# Mutating a minibinder against a Streptomyces winged helix-turn-helix transcriptional regulator

Target sequence: MRDPAESDAQRRARLARWPGLLHRRTHGRHRHDEQHRHDHSQDRFISHQCRYALRILRREWVTDILEVLAAGPIQYGALLQAVRDRTPDPQHPSEQRYIQDSVLNRTLNKLRDEALVLRDREERFPYHTTYRITVAGRQLLDALGPLASWSEQHQGL

Starting binder sequence: SYEERAEEILPDLDGNEKEEAAALLDAVRKGEATPEEVEARLEDLESQAEAYAESDDDDDSEYDRTTANVLRAAIRIIRKAIQ

Computed backbone of the complex, before any changes:
Amino acid sequence: MRDPAESDAQRRARLARWPGLLHRRTHGRHRHDEQHRHDHSQDRFISHQCRYALRILRREWVTDILEVLAAGPIQYGALLQAVRDRTPDPQHPSEQRYIQDSVLNRTLNKLRDEALVLRDREERFPYHTTYRITVAGRQLLDALGPLASWSEQHQGL
Amino acid sequence: SYEERAEEILPDLDGNEKEEAAALLDAVRKGEATPEEVEARLEDLESQAEAYAESDDDDDSEYDRTTANVLRAAIRIIRKAIQ
């Protein structure tokens, strides 16, 4: 089993032995470049400030997953079902599209890589796992509230 | 290839489904799981491997293909371990 105190750098080094297992990073550039850009820009352009978050949020199902996790810790099978339960479009019930296992797994792995979601595993077989949202994940979700309000008002026109 | 190196890769797996396979093999080696429990979990892992193999997401095709290959190799190792 992996060392529970493993850092992100240690995880990346461990996975580098196996080409193709590292998830593509939304933010794959050096941290120094990001830090210098943000400090120098002094938060003047929303487009630049939001670029990282928008890349994450563009992935299908991310907001649905975060909202389900915001209600509390949940096991994988229940999470899959909860996200699927949010899918039905009342206007087009025969055209429902449900999240696939591979998509949920990839998206959870990505959200774990970005420290928006945690996976807690029990120490004893059958090793039940529980997913939960982090403070950063809750903050990202909360930041969407004003945008959701804007969207509802704009569509009402 | 991942198939040839599966026993090396299992302890290093990351990602939800890969961690499940590694944990299952560990439980088998420690005698903590019955053959019925192991077979049920292997059927779940095989379904996940098939979903990755059949995925048509161009943006993640290398990840999907690699994940399917790793899972299939892990399943073989675990089945061998319960024989």
């Amino acid at each position: 089993m992996r060392d529970p105190a493993e850092s992100d750098a240690q995880r990346r080094a461990r996975l580098a032995r196996w080409p193709g297992l590292l998830h593509r990073r939304t933010h794959g550039r050096h941290r120094h470049d990001e830090q210098h850009r943000h400090d120098h820009s002094q938060d003047r352009f929303i487009s630049h400030q939001c670029r990282y978050a928008l890349r994450i949020l563009r992935r299908e199902w991310v907001t649905d997953i975060l909202e389900v996790l915001a209600a509390g810790p949940i096991q994988y099978g229940a999470l899959l079902q909860a996200v699927r339960d949010r899918t039905p479009d009342p206007q087009h019930p025969s055209e429902q599209r449900y999240i696939q296992d591979s998509v949920l797994n990839r998206t959870l792995n990505k959200l774990r890589d970005e420290a928006l979601v945690l996976r807690d595993r029990e120490e004893r077989f059958p090793y039940h796992t529980t997913y939960r949202i982090t403070v950063a994940g809750r903050q990202l979700l909360d930041a969407l509230g004003p945008l959701a309000s804007w969207s509802e008002q704009h569509q009402g026109l | 290839s991942y198939e040839e190196r599966a026993e090396e890769i299992l302890p290093d797996l990351d990602g939800n489904e890969k961690e499940e396979a590694a944990a299952l093999l560990d439980a088998v080696r420690k005698g903590e799981a019955t053959p019925e429990e192991v077979e049920a979990r292997l059927e779940d892992l095989e379904s996940q491997a098939e979903a990755y193999a059949e995925s048509d997401d161009d943006d993640d095709s290398e990840y999907d293909r690699t994940t399917a290959n790793v899972l299939r190799a892990a399943i073989r190792i675990i089945r061998k371990a319960i024989q």

All structures and outcomes here are computed predictions, not measurements.

## Y52F

Binder Y52, in helix 3, rests against target S102 and R106. Changing it to phenylalanine is expected to give a weaker binder. The variant cannot be placed reliably on the target. Only a hydroxyl is removed, and the starting contacts do not explain why it matters.

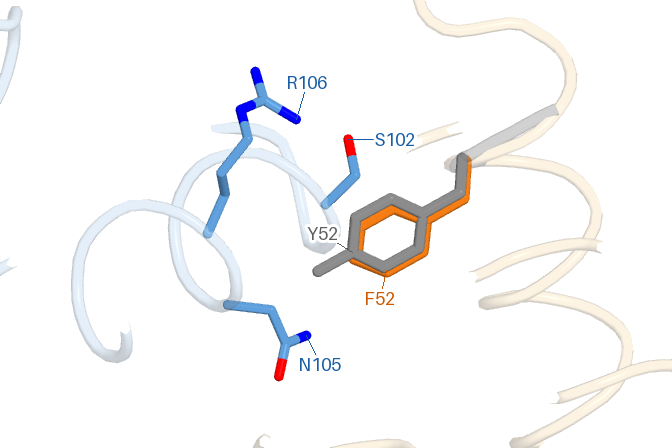
Y52F near target S102, N105 and R106, with the old side chain in gray, the new one in orange and target residues in blue. Dashes in these pictures mark polar contacts in a single prediction; the description keeps to bonds found in a majority of the models.

## E17Q

In binder helix 2, E17 lies against target N105. The E17Q variant is expected to bind more weakly, and its position on the target is uncertain. Glutamine is similar in size, so the negative charge may be what counts.

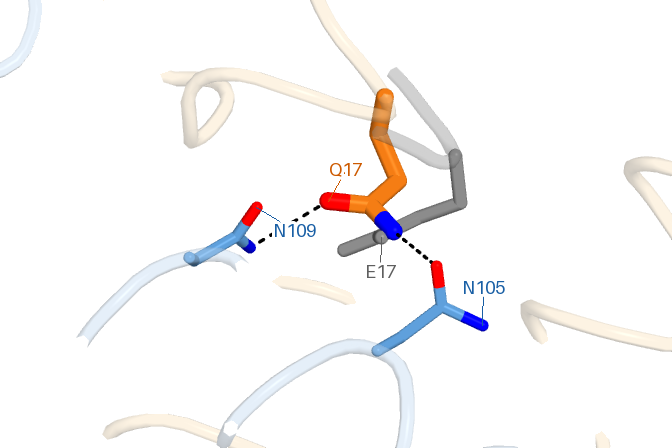
E17Q with target N105 and N109.

## R41H/Y63H

Binder R41 (helix 3) hydrogen-bonds to the backbone of target P126, while binder Y63 (helix 4) contacts target H23 and R106 and hydrogen-bonds to N109. With histidine at both positions, a weaker binder is expected. No dependable complex emerges. The shorter side chains may fall short of their partners, but their effects cannot be separated.

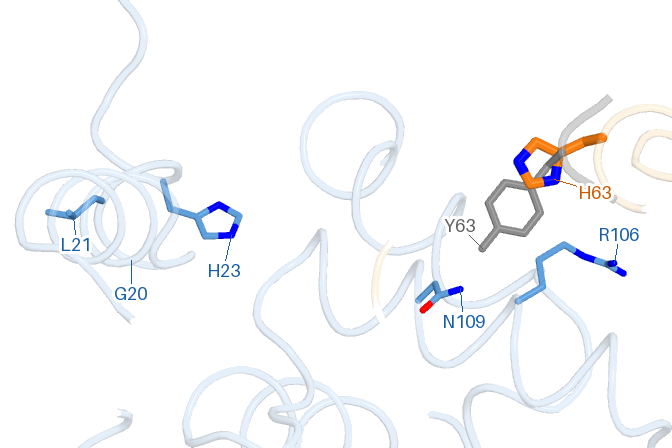
Y63H with target G20, L21, H23, R106 and N109.

## N16W

Binder N16, at the start of helix 2, hydrogen-bonds to target N109, R112 and Y131 and also touches R119. Tryptophan here is expected to weaken binding. The binding mode is unresolved, plausibly because a bulky ring fits poorly among these polar groups.

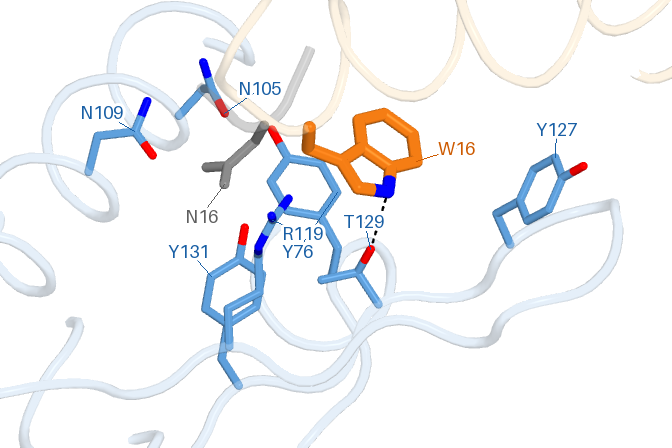
N16W with target N105, N109, R119 and Y131.

## E17D/A27L

Both mutations fall in binder helix 2, where E17 meets target N105 and A27 meets target F125. The pair is expected to make a weaker binder. No clear placement is found. Shorter reach at 17 or extra bulk at 27 could be responsible.

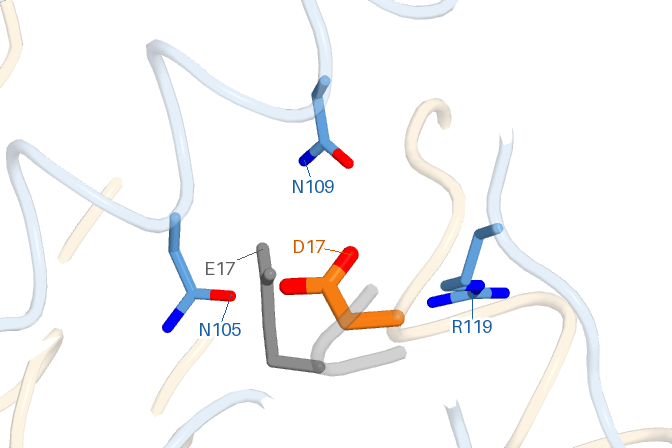
E17D with target N105, N109 and R119.

## G15L/A27M

Binder G15, in a loop, grazes target N109 and R112, and binder A27 sits against target F125. This variant is expected to be a weaker binder. Its docking is uncertain. Losing glycine's flexibility might strain the loop, or methionine might crowd the target ring.

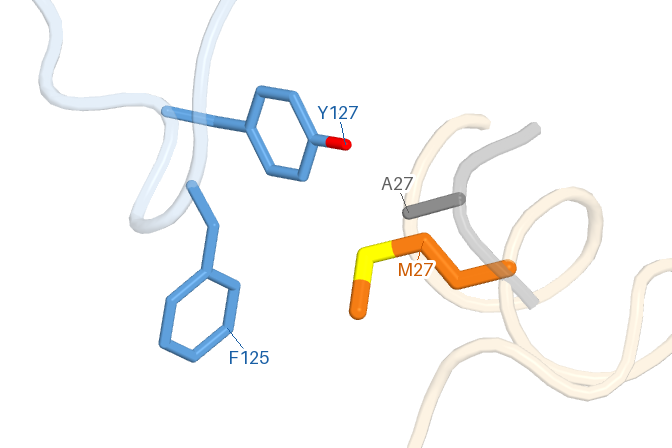
A27M with target F125 and Y127.

## I9Q

In binder helix 1, I9 makes a hydrophobic contact with target W18. Weaker binding is expected with glutamine. The complex is poorly defined. A polar amide may suit the tryptophan less well, or may unsettle the binder's own core.

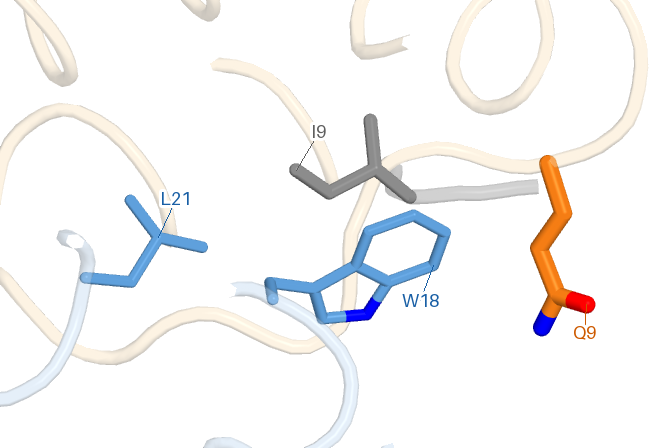
I9Q overlaid on the baseline pose, with target W18 and L21.

## A27R

Binder A27, next to target F125, now changes alone. The arginine variant is expected to be a weaker binder, with no reliable orientation. Together with the leucine and methionine variants, this suggests little room for a long side chain.

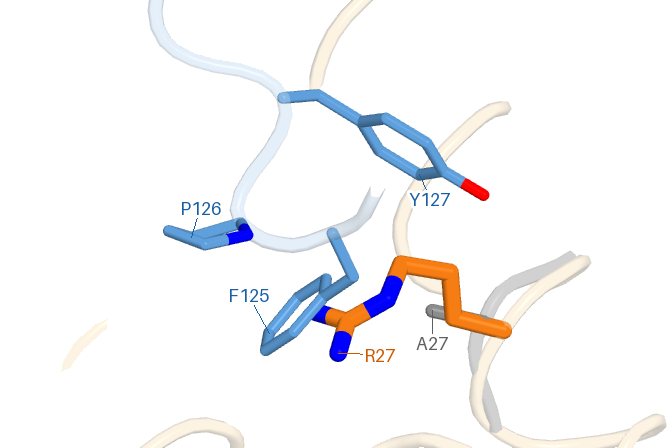
A27R overlaid on the baseline pose, with target F125, P126 and Y127.

## Q48L

Binder Q48, in helix 3, only brushes target N105. Q48L is expected to be a stronger binder and becomes the baseline. Leucine settles against target D101 and N105, probably offering a snugger surface than the flexible amide. The binder also shifts: its N16 gains a hydrogen bond to target N105 and closer contact with N109, and its A23 meets target R121. Binder Y2, R5 and I9 leave target W18, so those contacts appear dispensable in this pose.

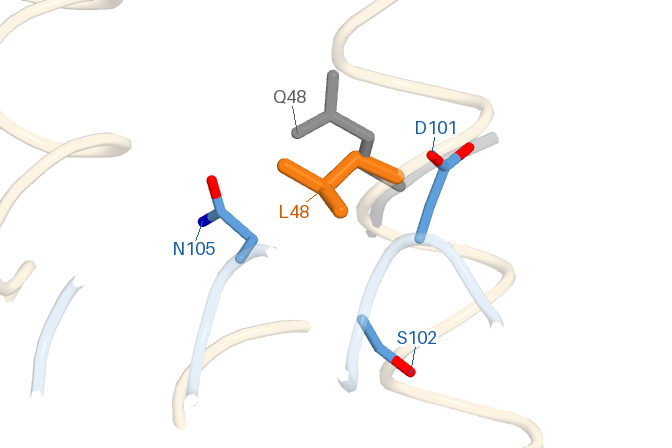
Q48L with target D101, S102 and N105.

## E20L/E37I

Binder E20 (helix 2) forms a salt bridge with target R119, and binder E37 (helix 3) lies along target F125. Making both hydrophobic is expected to give a much weaker binder. No convincing complex remains. Leucine cannot keep the salt bridge, a likely cost, although E37I may contribute.

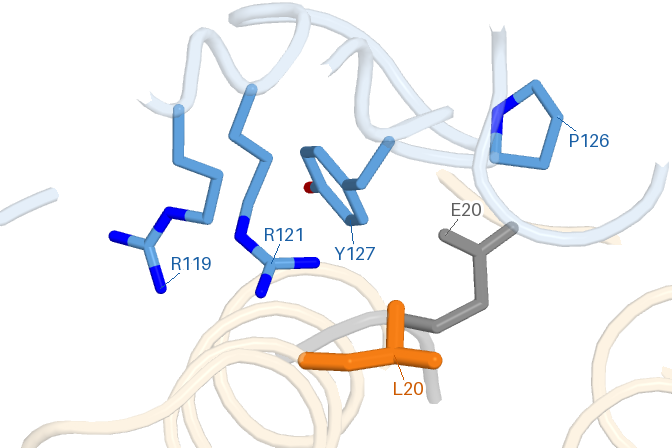
E20L with target R119, R121, P126 and Y127.

## A51S

In binder helix 3, A51 makes only marginal contact with target D101 and S102. With serine, the design is expected to be a stronger binder, and it takes over as the baseline. S51 nestles against both target residues, hydrogen-bonding to their backbone and to the S102 side chain. A small hydroxyl seems well matched to this polar spot, outweighing a lost contact between binder A27 and target Y127.

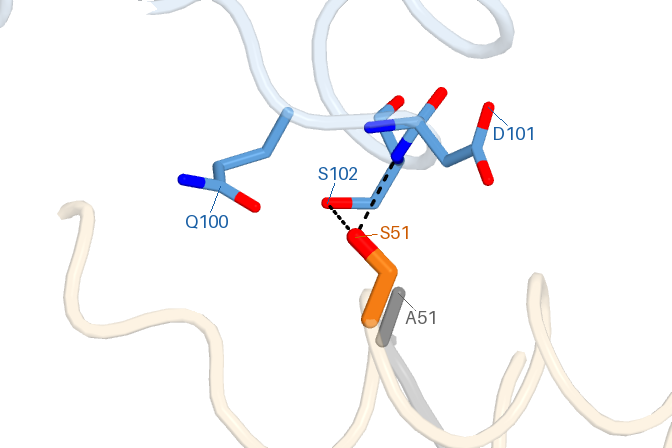
A51S with target Q100, D101 and S102.

## R41V

Binder R41 donates a hydrogen bond to the backbone of target P126. The valine variant is expected to bind about as well as the baseline, and is not kept. V41 touches target F125 instead, so a nonpolar contact may compensate for the hydrogen bond.

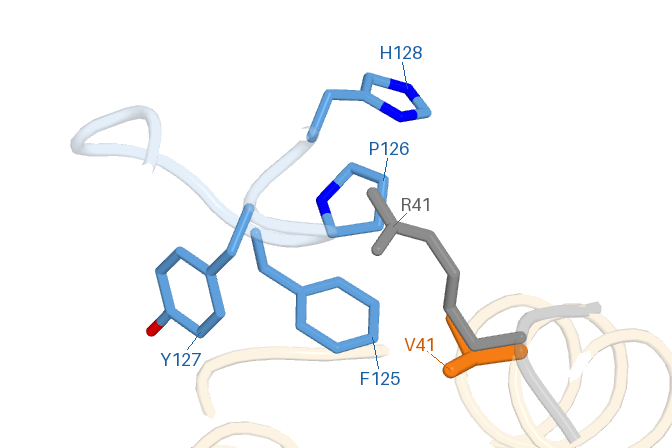
R41V with target F125, P126, Y127 and H128.

## L48Y

Binder L48 lies against target D101 and N105. Tyrosine in its place is expected to make a far weaker binder. The variant has no well-defined position on the target. The rigid ring is probably too large for a space that accommodates leucine.

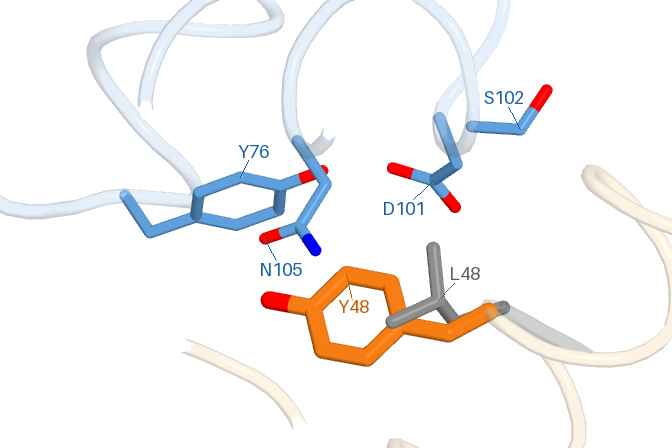
L48Y overlaid on the baseline pose, with target Y76, D101, S102 and N105.

## Y63I

In the baseline, binder Y63 leans on target R106. Y63I is expected to be a weaker binder. Isoleucine contacts target L21 instead, and binder A27 regains target Y127. A broad tyrosine ring likely suits the arginine better than a smaller side chain does.

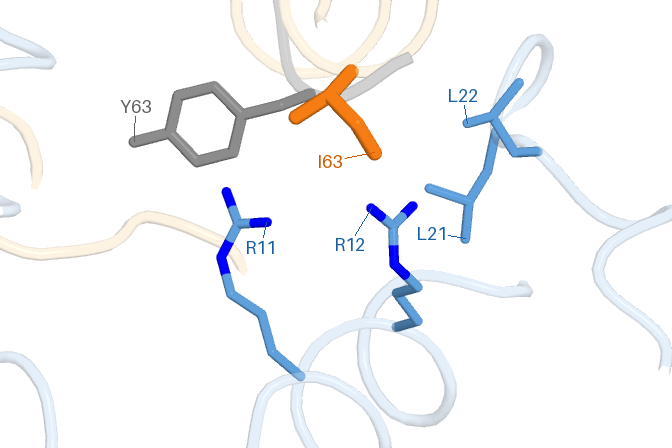
Y63I with target R11, R12, L21 and L22, the baseline binder overlaid on the variant's pose.

## S51N

Binder S51 fits against target D101 and S102 and hydrogen-bonds to both. Asparagine is expected to yield a weaker binder. N51 keeps most of that bonding, but loses the close fit against target D101 and the bond from its own backbone to target S102. It may be too big here, and a salt bridge gained between binder D14 and target R11 does not compensate.

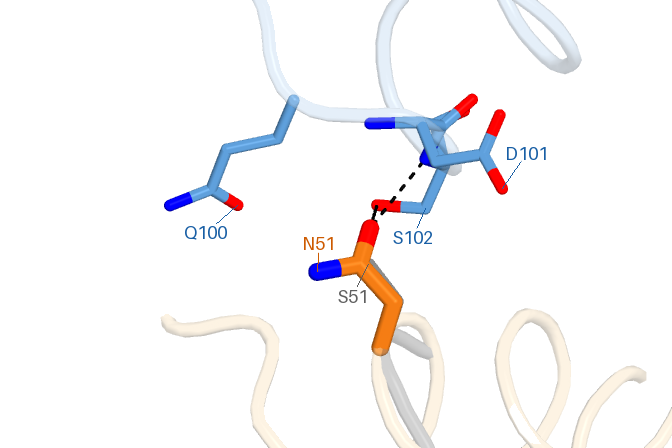
S51N with target Q100, D101 and S102, the baseline binder overlaid on the variant's pose.

## D60E

Binder D60, in the loop before helix 4, forms salt bridges with target R59 and R106. Expected binding is essentially unchanged with glutamate, so the baseline stays. E60 still pairs with target R59 and touches R106, though without that salt bridge, and binder A27 picks up target Y127. This basic patch seems to accept either acid.

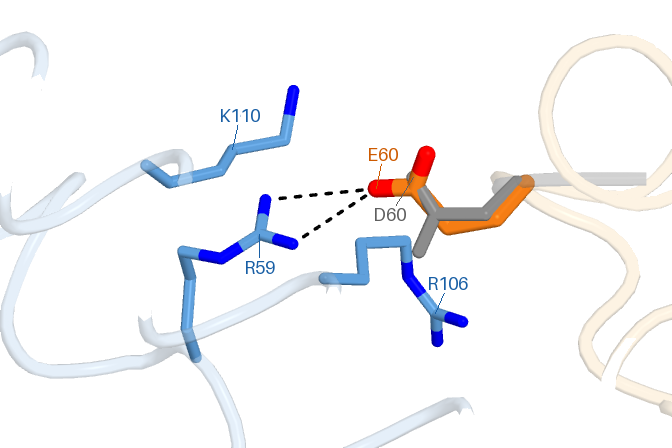
D60E with target R59, R106 and K110, the baseline binder overlaid on the variant's pose.

## N16S/E20D

Binder N16 hydrogen-bonds to target N105, N109, R112 and Y131, and binder E20 pairs with target R119. Shortening both is expected to produce a much stronger binder, which becomes the baseline.

S16 keeps the hydrogen bond to target N105 and its backbone bond to N109, gives up the others, and touches target R119. D20 preserves the salt bridge. Binder A27 and R41 gain contact with target Y127 and F125, respectively, while binder D14 comes near the like-charged target D113. Shorter side chains may let helix 2 seat better, but neither mutation can be credited alone.

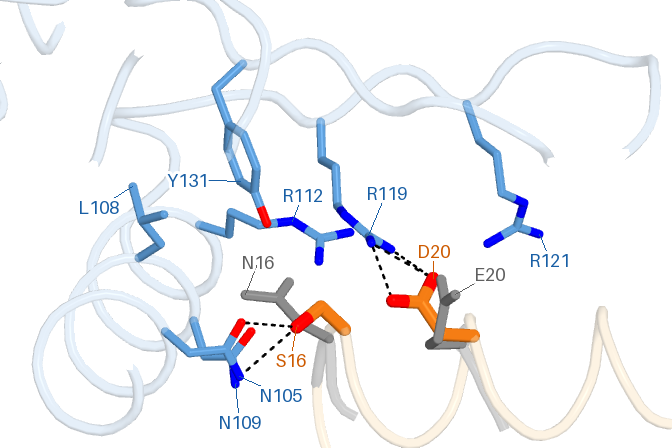
N16S/E20D with target N105, N109, R112, R119 and Y131.

## D20M/A27F

Binder D20 pairs with target R119, and binder A27 lies against target F125 and Y127. The double mutant is expected to be a much weaker binder. It cannot be positioned with any certainty. Loss of the salt bridge, crowding at 27, or both would fit the earlier variants.

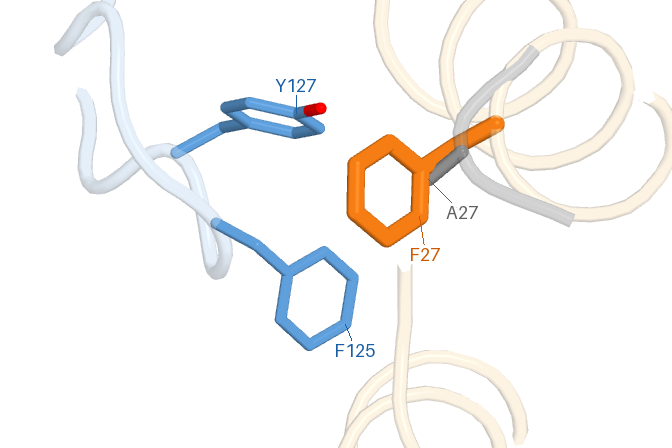
A27F overlaid on the baseline pose, with target F125 and Y127.

## What the predictions favor

The best design carries N16S/E20D/Q48L/A51S. Its interface is confidently modelled, and it is expected to be a much stronger binder than the start.

Final binder sequence: SYEERAEEILPDLDGSEKEDAAALLDAVRKGEATPEEVEARLEDLESLAESYAESDDDDDSEYDRTTANVLRAAIRIIRKAIQ

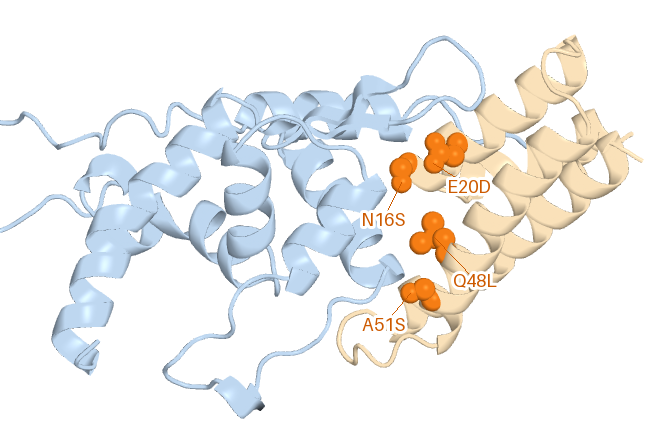
The final complex, with the target in pale blue, the binder in pale orange and side chains that differ from the start as orange spheres.

Around target D101, S102, N105 and N109, the predictions favor closely fitting side chains: leucine at binder position 48, serine at 51 and, tested only alongside D20, serine at 16. Binder E17 and Y52 are best retained, and both hydrogen-bond to target N105 in the final model.

The target's arginines favor acidic partners. Binder E19 pairs with target R112 and R119, binder D20 with target R119, and binder D57, D60 and D64 with target R106, with D60 also reaching target R59. Position 60 tolerates glutamate, while 63 prefers tyrosine. Target F125 and Y127 are covered by binder A23, L24, A27 and their neighbors, where alanine is favored at 27 and either arginine or valine serves at 41.

The predictions argue against large rings at binder positions 16 and 48, asparagine at 51 and glutamine at 9. They also disfavor enlarging 27 or removing the acid at 20, although that evidence comes mostly from double mutants.